A phenylalanine stands out on one edge strand of this META domain-containing protein from Microbacterium, an aromatic ring in a stretch made up mostly of threonine, serine and alanine. An 88-residue minibinder was modelled against that stretch. All structures and outcomes here were computed, with binding predicted from a model's assessment of the interface and never measured.

Target sequence: MGLALAGCASGAGSEDDASSVVGTWQSSEANEPYLSFDDDGTFDGNDGCNGLSGQYEQDGDTVTVTFSASTLRGCEGVDTWLSELSTIEVGDASLEIYDSSGELLGSLARDD

Starting binder: DKNYSPYNGMRLYYQNKNGDKMTVIILDDGGSDYPKFIIKDGKVVYKSSVPKEKASFSSLVEKVKKLFEKAAKKNKKITAEEIIKLLQ

Predicted complex (target, then binder):
């Protein structure tokens, strides 16, 4: 009996240490890049220049995204690093944002 | 300035649960037309444009969004041909 309901194996080491990504996370950089994750599996944001939107899946502390749309503006002098996001490591107070090659792009802080 | 599109555009991504992907780009480059591109498997498979007297930028974007939404709900592939016909 896999779930052995007494163990409710549900407690199988999956304590609540995985912080939910739901909410808004922002940078204090100029033009205020941000991501906002909804509990329906969608996100939207802005990389300091262009709007971003799509879907996400969270597995433990790791979030992966799939873009659905972005704007295509040119903004001279703006570092649009957030548009390169591929995966996110979720902490209690911050997100670490990585590109598809696993390079750290930057961080966002949980918005109050 | 009323024009938020200094060669602005929208990139619209489609992906269904089977991993079928399609990308559409519609640009507003200040000319008389809206250039449009279809990307499949990382390659541009179609280039064309829509005269601005025939459609607004937002109407083209909304048509593609609605096509993608309907197809995603049914987990269907989208063909370049469907997008071409939609945006003519």
């Amino acid at each position: 009996m896999g779930l052995a309901l007494a163990g409710c194996a549900s407690g199988a080491g999956s304590e609540d240490d995985a912080s939910s990504v739901v909410g808004t996370w922002q940078s204090s950089e100029a033009n205020e890049p941000y991501l906002s994750f909804d509990d329906d599996g969608t996100f939207d944001g802005n990389d300091g220049c262009n709007g971003l939107s799509g879907q996400y899946e969270q597995d433990g502390d790791t979030v992966t995204v799939t873009f659905s749309a972005s704007t295509l503006r040119g903004c001279e002098g703006v570092d649009t690093w957030l548009s390169e996001l591929s995966t996110i490591e979720v902490g209690d107070a911050s997100l670490e944002i990585y590109d598809s090659s696993g390079e750290l792009l930057g961080s966002l802080a949980r918005d109050d | 300035d009323k024009n938020y599109s200094p060669y602005n555009g929208m990139r619209l991504y489609y992906q269904n649960k089977n991993g079928d992907k399609m990308t559409v780009i519609i640009l507003d480059d200040g000319g008389s037309d809206y250039p449009k591109f279809i990307i499949k498997d990382g390659k541009v498979v179609y280039k064309s444009s829509v005269p601005k007297e025939k459609a607004s930028f937002s109407s083209l974007v909304e048509k593609v969004k609605k096509l993608f939404e309907k197809a995603a709900k049914k987990n269907k592939k989208i063909t370049a041909e469907e997008i071409i016909k939609l945006l003519q």

The binder's first strand lay alongside the target's, with binder G9, R11 and Y13 making backbone hydrogen bonds to target L72, S70 and S68, respectively. Binder M10 rested on target S70 and T71, and Y13 on the phenylalanine, target F67. Each variant was built on and compared with the template, meaning the best design up to that point. Every swap was in the binder.

## Variant 1

I25L and L27Y changed two residues of the binder's second strand that only grazed target L72. The variant ranked about level with the template and was not kept. Both new side chains settled against L72, so extra hydrophobic contact there apparently added little.

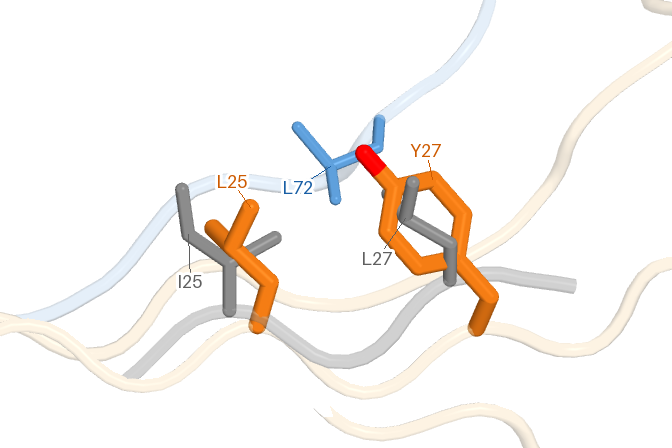
I25L and L27Y beside target L72, with old side chains in gray, new ones in orange and target residues in blue. The close-ups each come from a single predicted structure, whose polar contacts are dashed; the discussion ignores those that don't recur across predictions.

## Variant 2

R11N replaced a first-strand arginine that paired with the backbone of target S70 and leaned on L72, while L12R replaced a leucine that brushed target S68 and A69. Predicted binding was far weaker. The model could not place the binder reliably. Shortening one side chain and charging its neighbour may have unsettled the paired strand, but their effects cannot be separated.

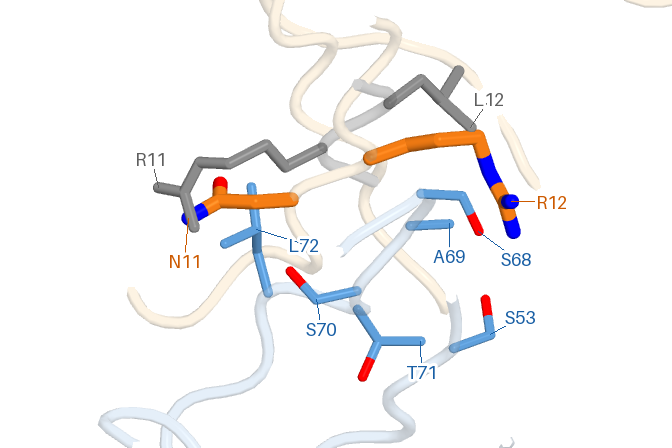
R11N and L12R, laid onto the template's pose, near target S68 through L72.

## Variant 3

N8Q lengthened a first-strand residue that skimmed target L72 and R73, and G9W put a large ring on the glycine paired with L72's backbone. This variant ranked lower, and its position on the target was uncertain. Tryptophan may have crowded the end of the strand pairing, though it was not tested alone.

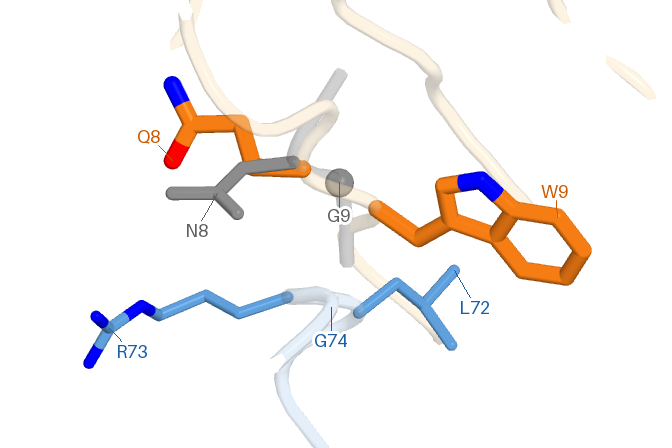
N8Q and G9W, laid onto the template's pose, near target L72, R73 and G74.

## Variant 4

N8V alone changed the same asparagine at the fringe of target L72 and R73. Predicted binding was stronger, and this became the template. Valine touched those residues just as lightly, so the contacts did not explain the gain. Its β-branched side chain suits a strand better than asparagine does and may have steadied the binder's edge.

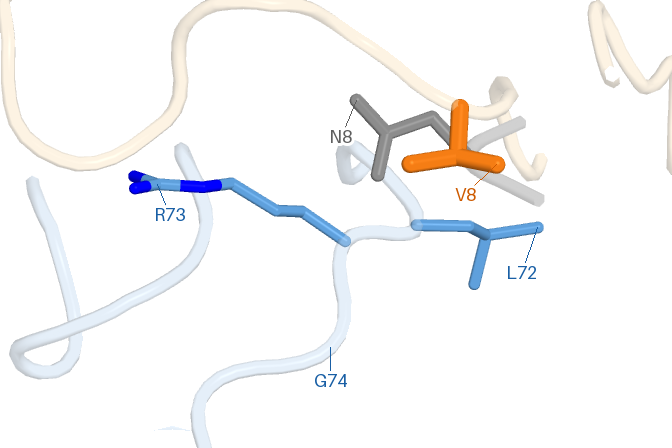
N8V beside target L72, R73 and G74.

## Variant 5

Y7S removed a loop tyrosine with no lasting target contact, and L12Q made the leucine near target S68 and A69 polar. The pair ranked far lower, with no dependable pose. Position 12 had again lost its hydrophobic side chain, a plausible cause, although the tyrosine could also have mattered.

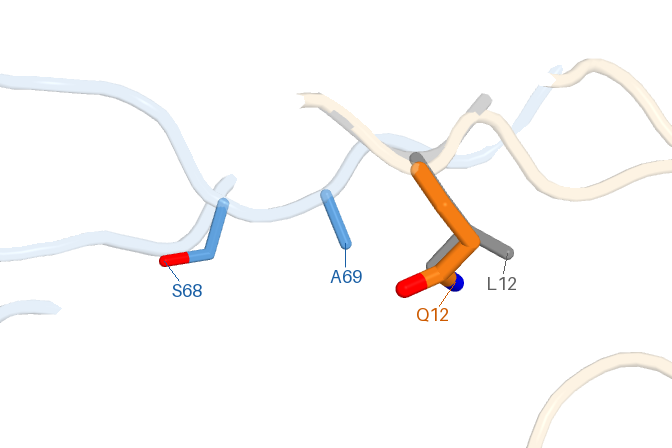
L12Q, laid onto the template's pose, near target S68 and A69.

## Variant 6

Y13R replaced the first-strand tyrosine that lay over target F67, S68 and A69, pairing with S68's backbone and hydrogen-bonding to S70. Y14F removed the hydroxyl from its neighbour, which made no regular target contact. Predicted binding was far stronger, and both swaps entered the template.

The binder shifted on the target. Its R13 kept the S68 backbone bond, lay against target E84 and hydrogen-bonded to the backbone of S83, E84 and L85, while its F14 just reached target T66 and F67. Binder R11 gained a salt bridge to E84 and a bond to S83's backbone, and binder L12 now packed against target A69. Arginine's long reach and several hydrogen-bond donors probably suited this acidic helical turn, though F14 may have contributed.

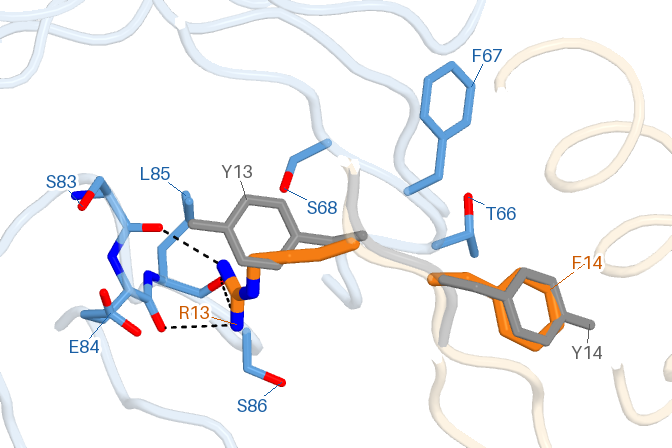
Y13R and Y14F, with the old binder laid onto the new pose, near target T66 through S68 and S83 through S86.

## Variant 7

M10Y replaced the first-strand methionine spread across target A69, S70 and T71. Q15T shortened a glutamine further along that paired with target T66 and hydrogen-bonded to S86 and the backbone of V65. The result ranked far lower. Y10 covered only T71, T15 kept only the T66 pairing, and binder F68 left target F67. New contacts from binder Y4, S5 and Y7 evidently did not compensate.

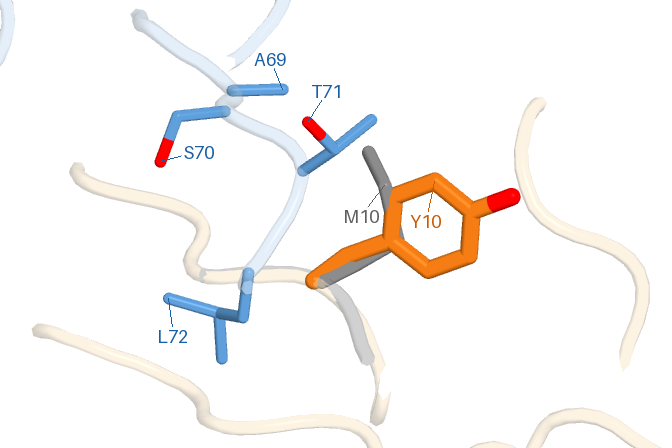
M10Y against target A69, S70, T71 and L72.

## Variant 8

R13Q changed the arginine reaching target S83 through L85, and Q15L the glutamine bonded to target V65 and S86. Predicted binding was far weaker. Both positions kept their strand pairing but lost their other hydrogen bonds, and binder Y4 came off target R73. Glutamine was probably too short at 13, and leucine's side chain cannot hydrogen-bond, so backbone pairing alone seemed insufficient.

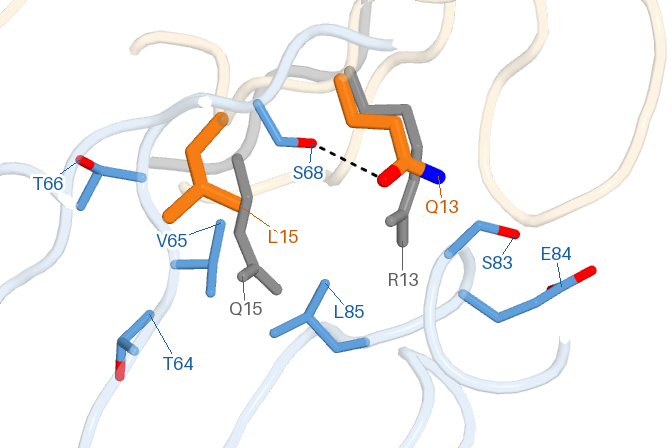
R13Q and Q15L near target T64 through T66, S68 and S83 through L85.

## Variant 9

L12K put a charge in place of the leucine resting on target A69, and F68Y added a hydroxyl to the binder helix residue lying against target F67. The variant fell far below the template in rank, and no trustworthy pose emerged. Either polar group may have been costly to bury in this nonpolar patch.

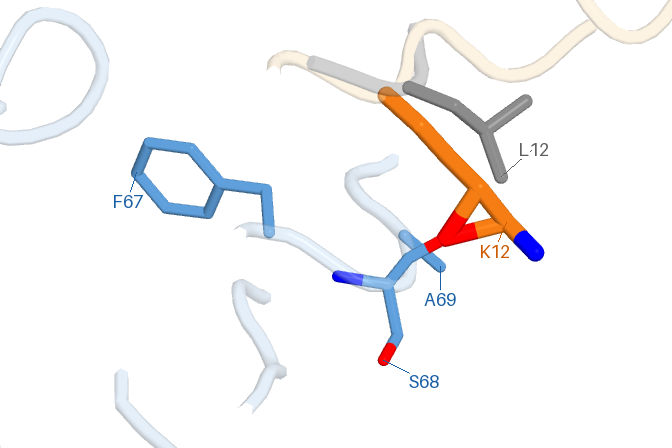
L12K, laid onto the template's pose, near target F67, S68 and A69.

## Variant 10

Q15M replaced the glutamine bonded to target V65, T66 and S86, while E69K reversed the charge of a helix residue lying on target Q55. Together they ranked far lower. M15 merely grazed T66, K69 had no stable partner, and binder M10 lost target S70 and T71, although binder F14 and F68 gained packing. Methionine has roughly glutamine's length without its amide, suggesting that reach alone was not enough.

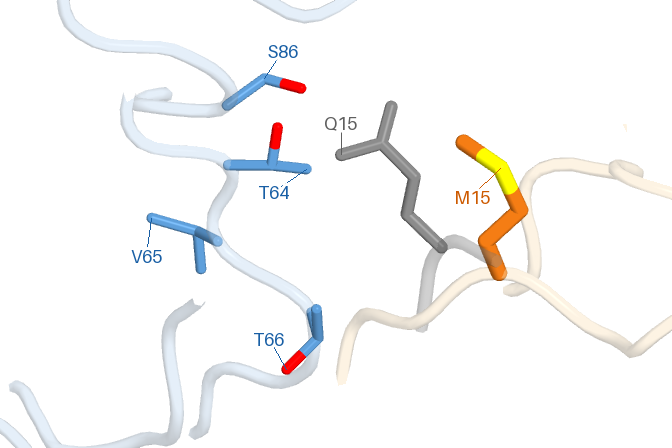
Q15M near target T64, V65, T66 and S86.

## Variant 11

L27G stripped the side chain from a second-strand residue just touching target L72, and E69T shortened the helix glutamate on target Q55. Predicted binding was weaker. Neither new residue held a target contact. Binder R13 gained a salt bridge to target E84, while binder F14 and V61 took over from F68 on target F67. Glycine may have loosened the binder's sheet, but that remained a guess.

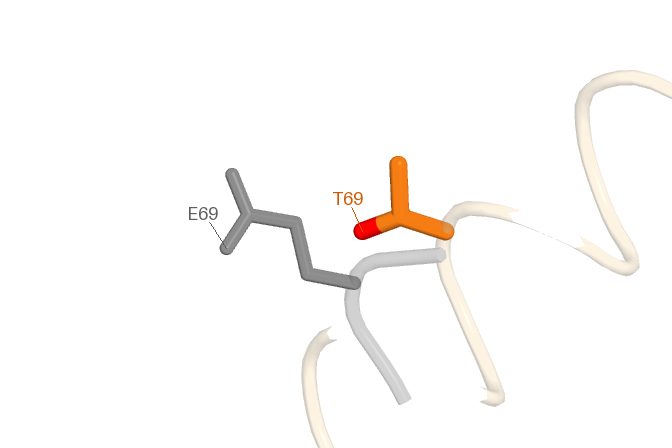
E69T, with the old binder laid onto the new pose and no target residue close enough to draw.

## Variant 12

L12V shortened the leucine on target A69, and K17H replaced a loop lysine in slight contact with target E57. This one ranked far lower and could not be docked with confidence. Valine is still hydrophobic, so leucine's length may have mattered too, though losing a positive charge near E57 was another possible cause.

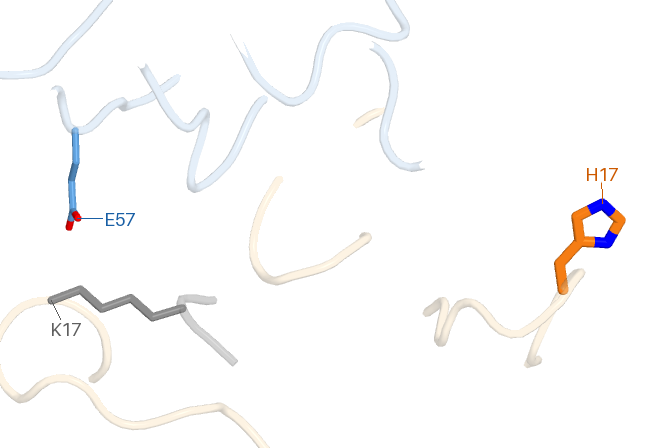
K17H, laid onto the template's pose, near target E57.

## Variant 13

K65Q neutralised a helix lysine that skimmed target S53, F67 and A69, and E69T replaced the glutamate on target Q55, one turn along. The variant ranked higher and became the template. Both new residues packed against target F67, and T69 also met Q55. Shorter, uncharged side chains probably sat more comfortably around the ring. E69T had also appeared in the lower-ranked variant 11, so its effect could not be judged apart from its partner.

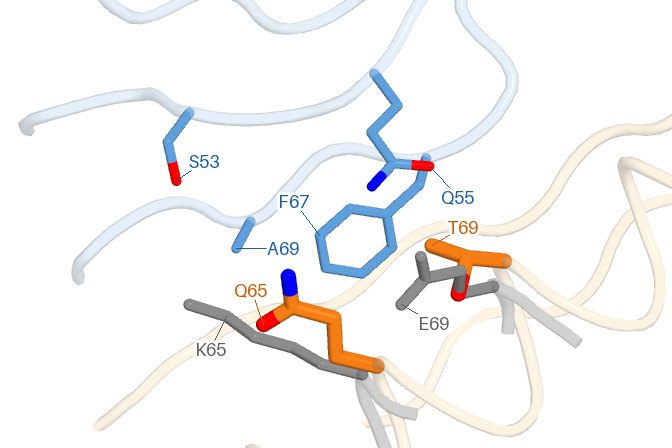
K65Q and E69T around target S53, Q55, F67 and A69.

## Variant 14

V8N restored asparagine where valine brushed target L72, and D28N neutralised a loop aspartate with no persistent target contact. Predicted binding was weaker. Neither asparagine engaged the target, binder R11 slipped off target L72, and binder T69 left target Q55 and F67. This fitted the earlier preference for valine, but D28N could equally have been responsible.

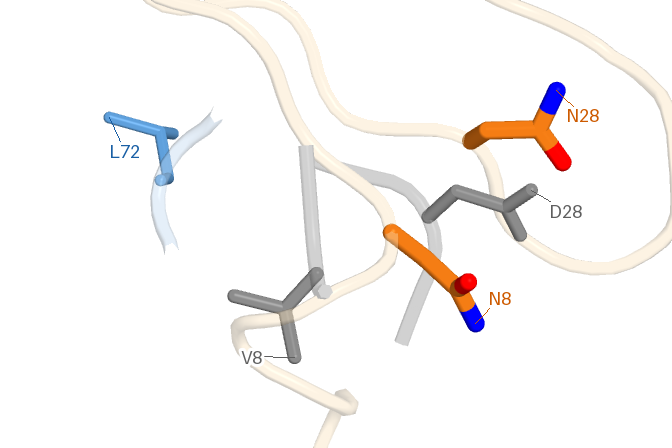
V8N and D28N, with target L72 drawn.

## Variant 15

Y4P replaced a loop tyrosine lying on target R73 and C75, and R13K changed the arginine that rested on target E84 and bonded to the backbone of S83 and L85. They ranked far lower. P4 only skimmed target G74 and C75. K13 bonded to S83 and E84 and formed a salt bridge with the latter, but missed L85, and binder M10 and Q65 lost packing. Lysine may have been an incomplete substitute, or the tyrosine's loss may have dominated.

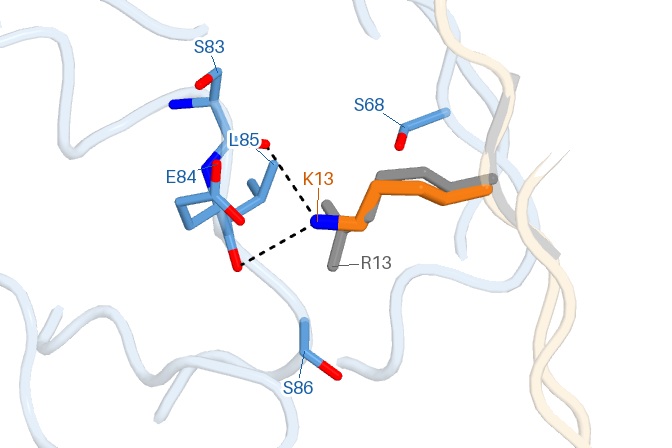
R13K near target S68 and S83 through S86.

## Variant 16

Y7V changed the loop tyrosine that by now lightly touched target L72 and R73. Predicted binding was essentially unchanged, and the template stayed. V7 packed against target T71 and R73, and binder Y4 reached target V78. The ring at position 7 therefore seemed dispensable, which pointed a little more toward L12Q in variant 5.

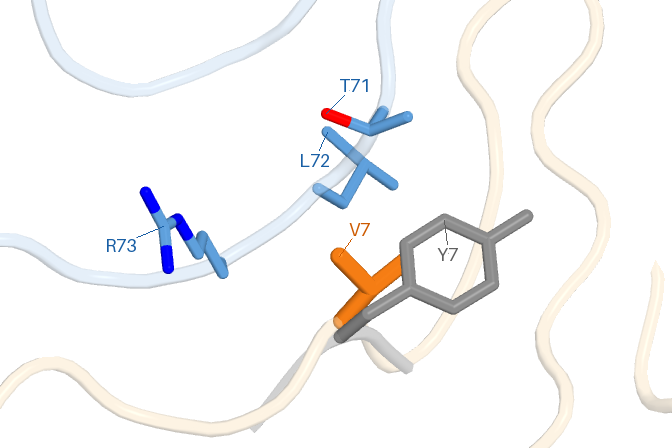
Y7V beside target T71, L72 and R73.

## Variant 17

K2G near the binder's N-terminus and S58K in its helix changed two residues without sustained target contacts. The rank dropped far below the template's. Neither new residue engaged the target, yet binder T69 lost target F67 and binder A72 lost target T66. The helix may have been displaced, but the contacts did not show why.

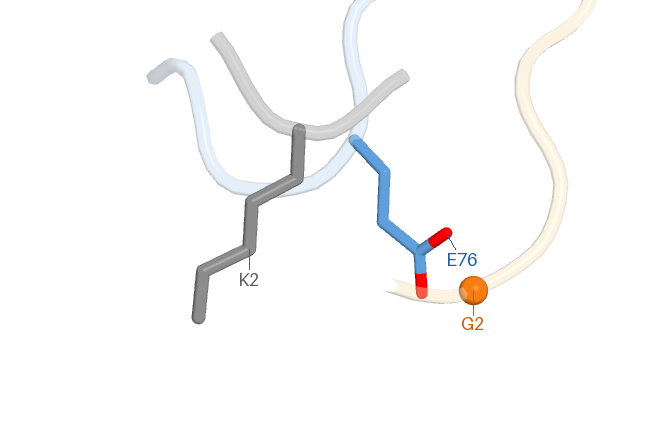
K2G, with the old binder laid onto the new pose, near target E76.

## Variant 18

L12Q replaced the leucine now packed against both target F67 and A69, and K21R changed a second-strand lysine on target S100. Predicted binding was far weaker. R21 kept its contact, but Q12 held only F67, and binder T69 and A72 came away from the target. A polar amide between strand and helix probably disturbed both, consistent with the other variants at position 12.

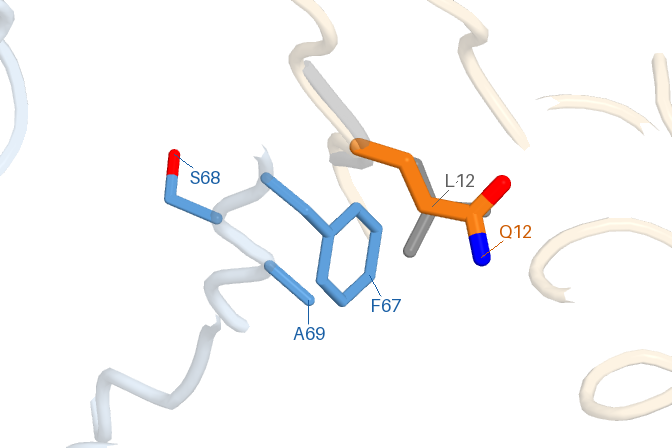
L12Q near target F67, S68 and A69.

## Variant 19

D28N alone changed the loop aspartate that stood clear of the target. It ranked far lower. N28 also made no steady contact, while binder M10 lost target S70 and T71 and binder T69 lost F67, despite new contacts from binder Y7 to target R73. The aspartate may have supported the binder's own loop, though the contacts left this unexplained. Variant 14 was therefore poor evidence against V8N.

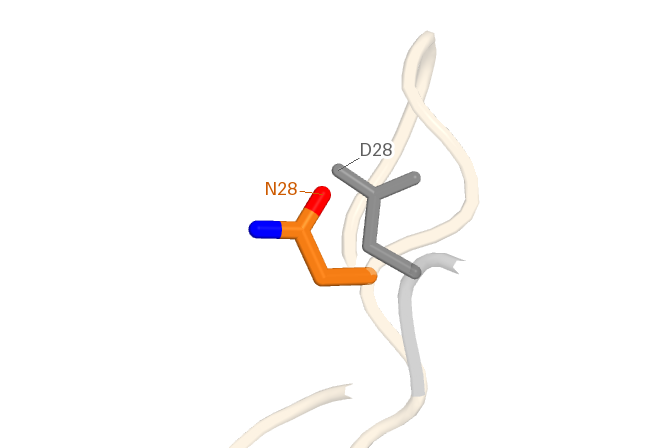
D28N, with no target residue close enough to draw.

## The final design

The best design was variant 13, carrying N8V, Y13R, Y14F, K65Q and E69T. Its predicted binding was far stronger than the starting binder's, and its interface was modelled with confidence.

Final binder: DKNYSPYVGMRLRFQNKNGDKMTVIILDDGGSDYPKFIIKDGKVVYKSSVPKEKASFSSLVEKVQKLFTKAAKKNKKITAEEIIKLLQ

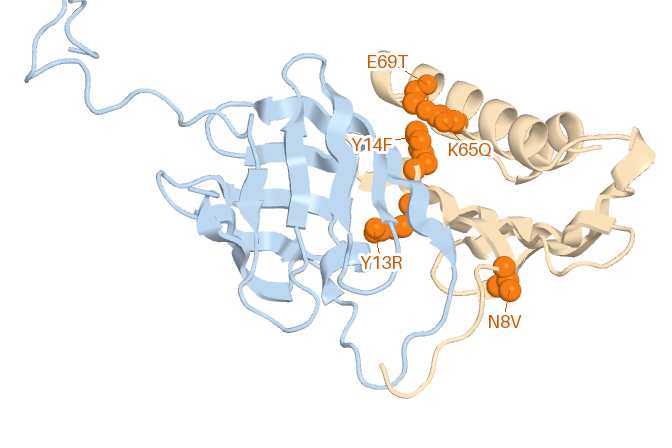
The final complex, with the target in pale blue, the binder in pale orange and side chains that differ from the start as orange spheres.

## What the target wants

The predictions favored a binder strand paired along target T66 to L72 through positions 9, 11, 13 and 15, with a strand-forming valine at 8. On one face, binder R11 and R13 reached the turn at target S83 through L85, and Q15 bonded to target V65 and S86, calling for long side chains able to hydrogen-bond. On the other, hydrophobic M10 and L12 covered target F67 to T71, while the binder's helix surrounded F67 with uncharged Q65, F68 and T69. At the ends, binder N3, Y4 and S5 held the target's R73 to E76 loop, and binder K17 formed a salt bridge with target E57.

The predictions disfavored polar or shorter residues at binder position 12, loss of the amide at 15, replacement of either arginine, and bulk at 9 or 10, although all of these were tested only in pairs. Extra packing from positions 7, 25 and 27 brought no predicted gain. They also favored keeping binder D28, whose replacement alone greatly weakened predicted binding even though it had no steady contact with the target.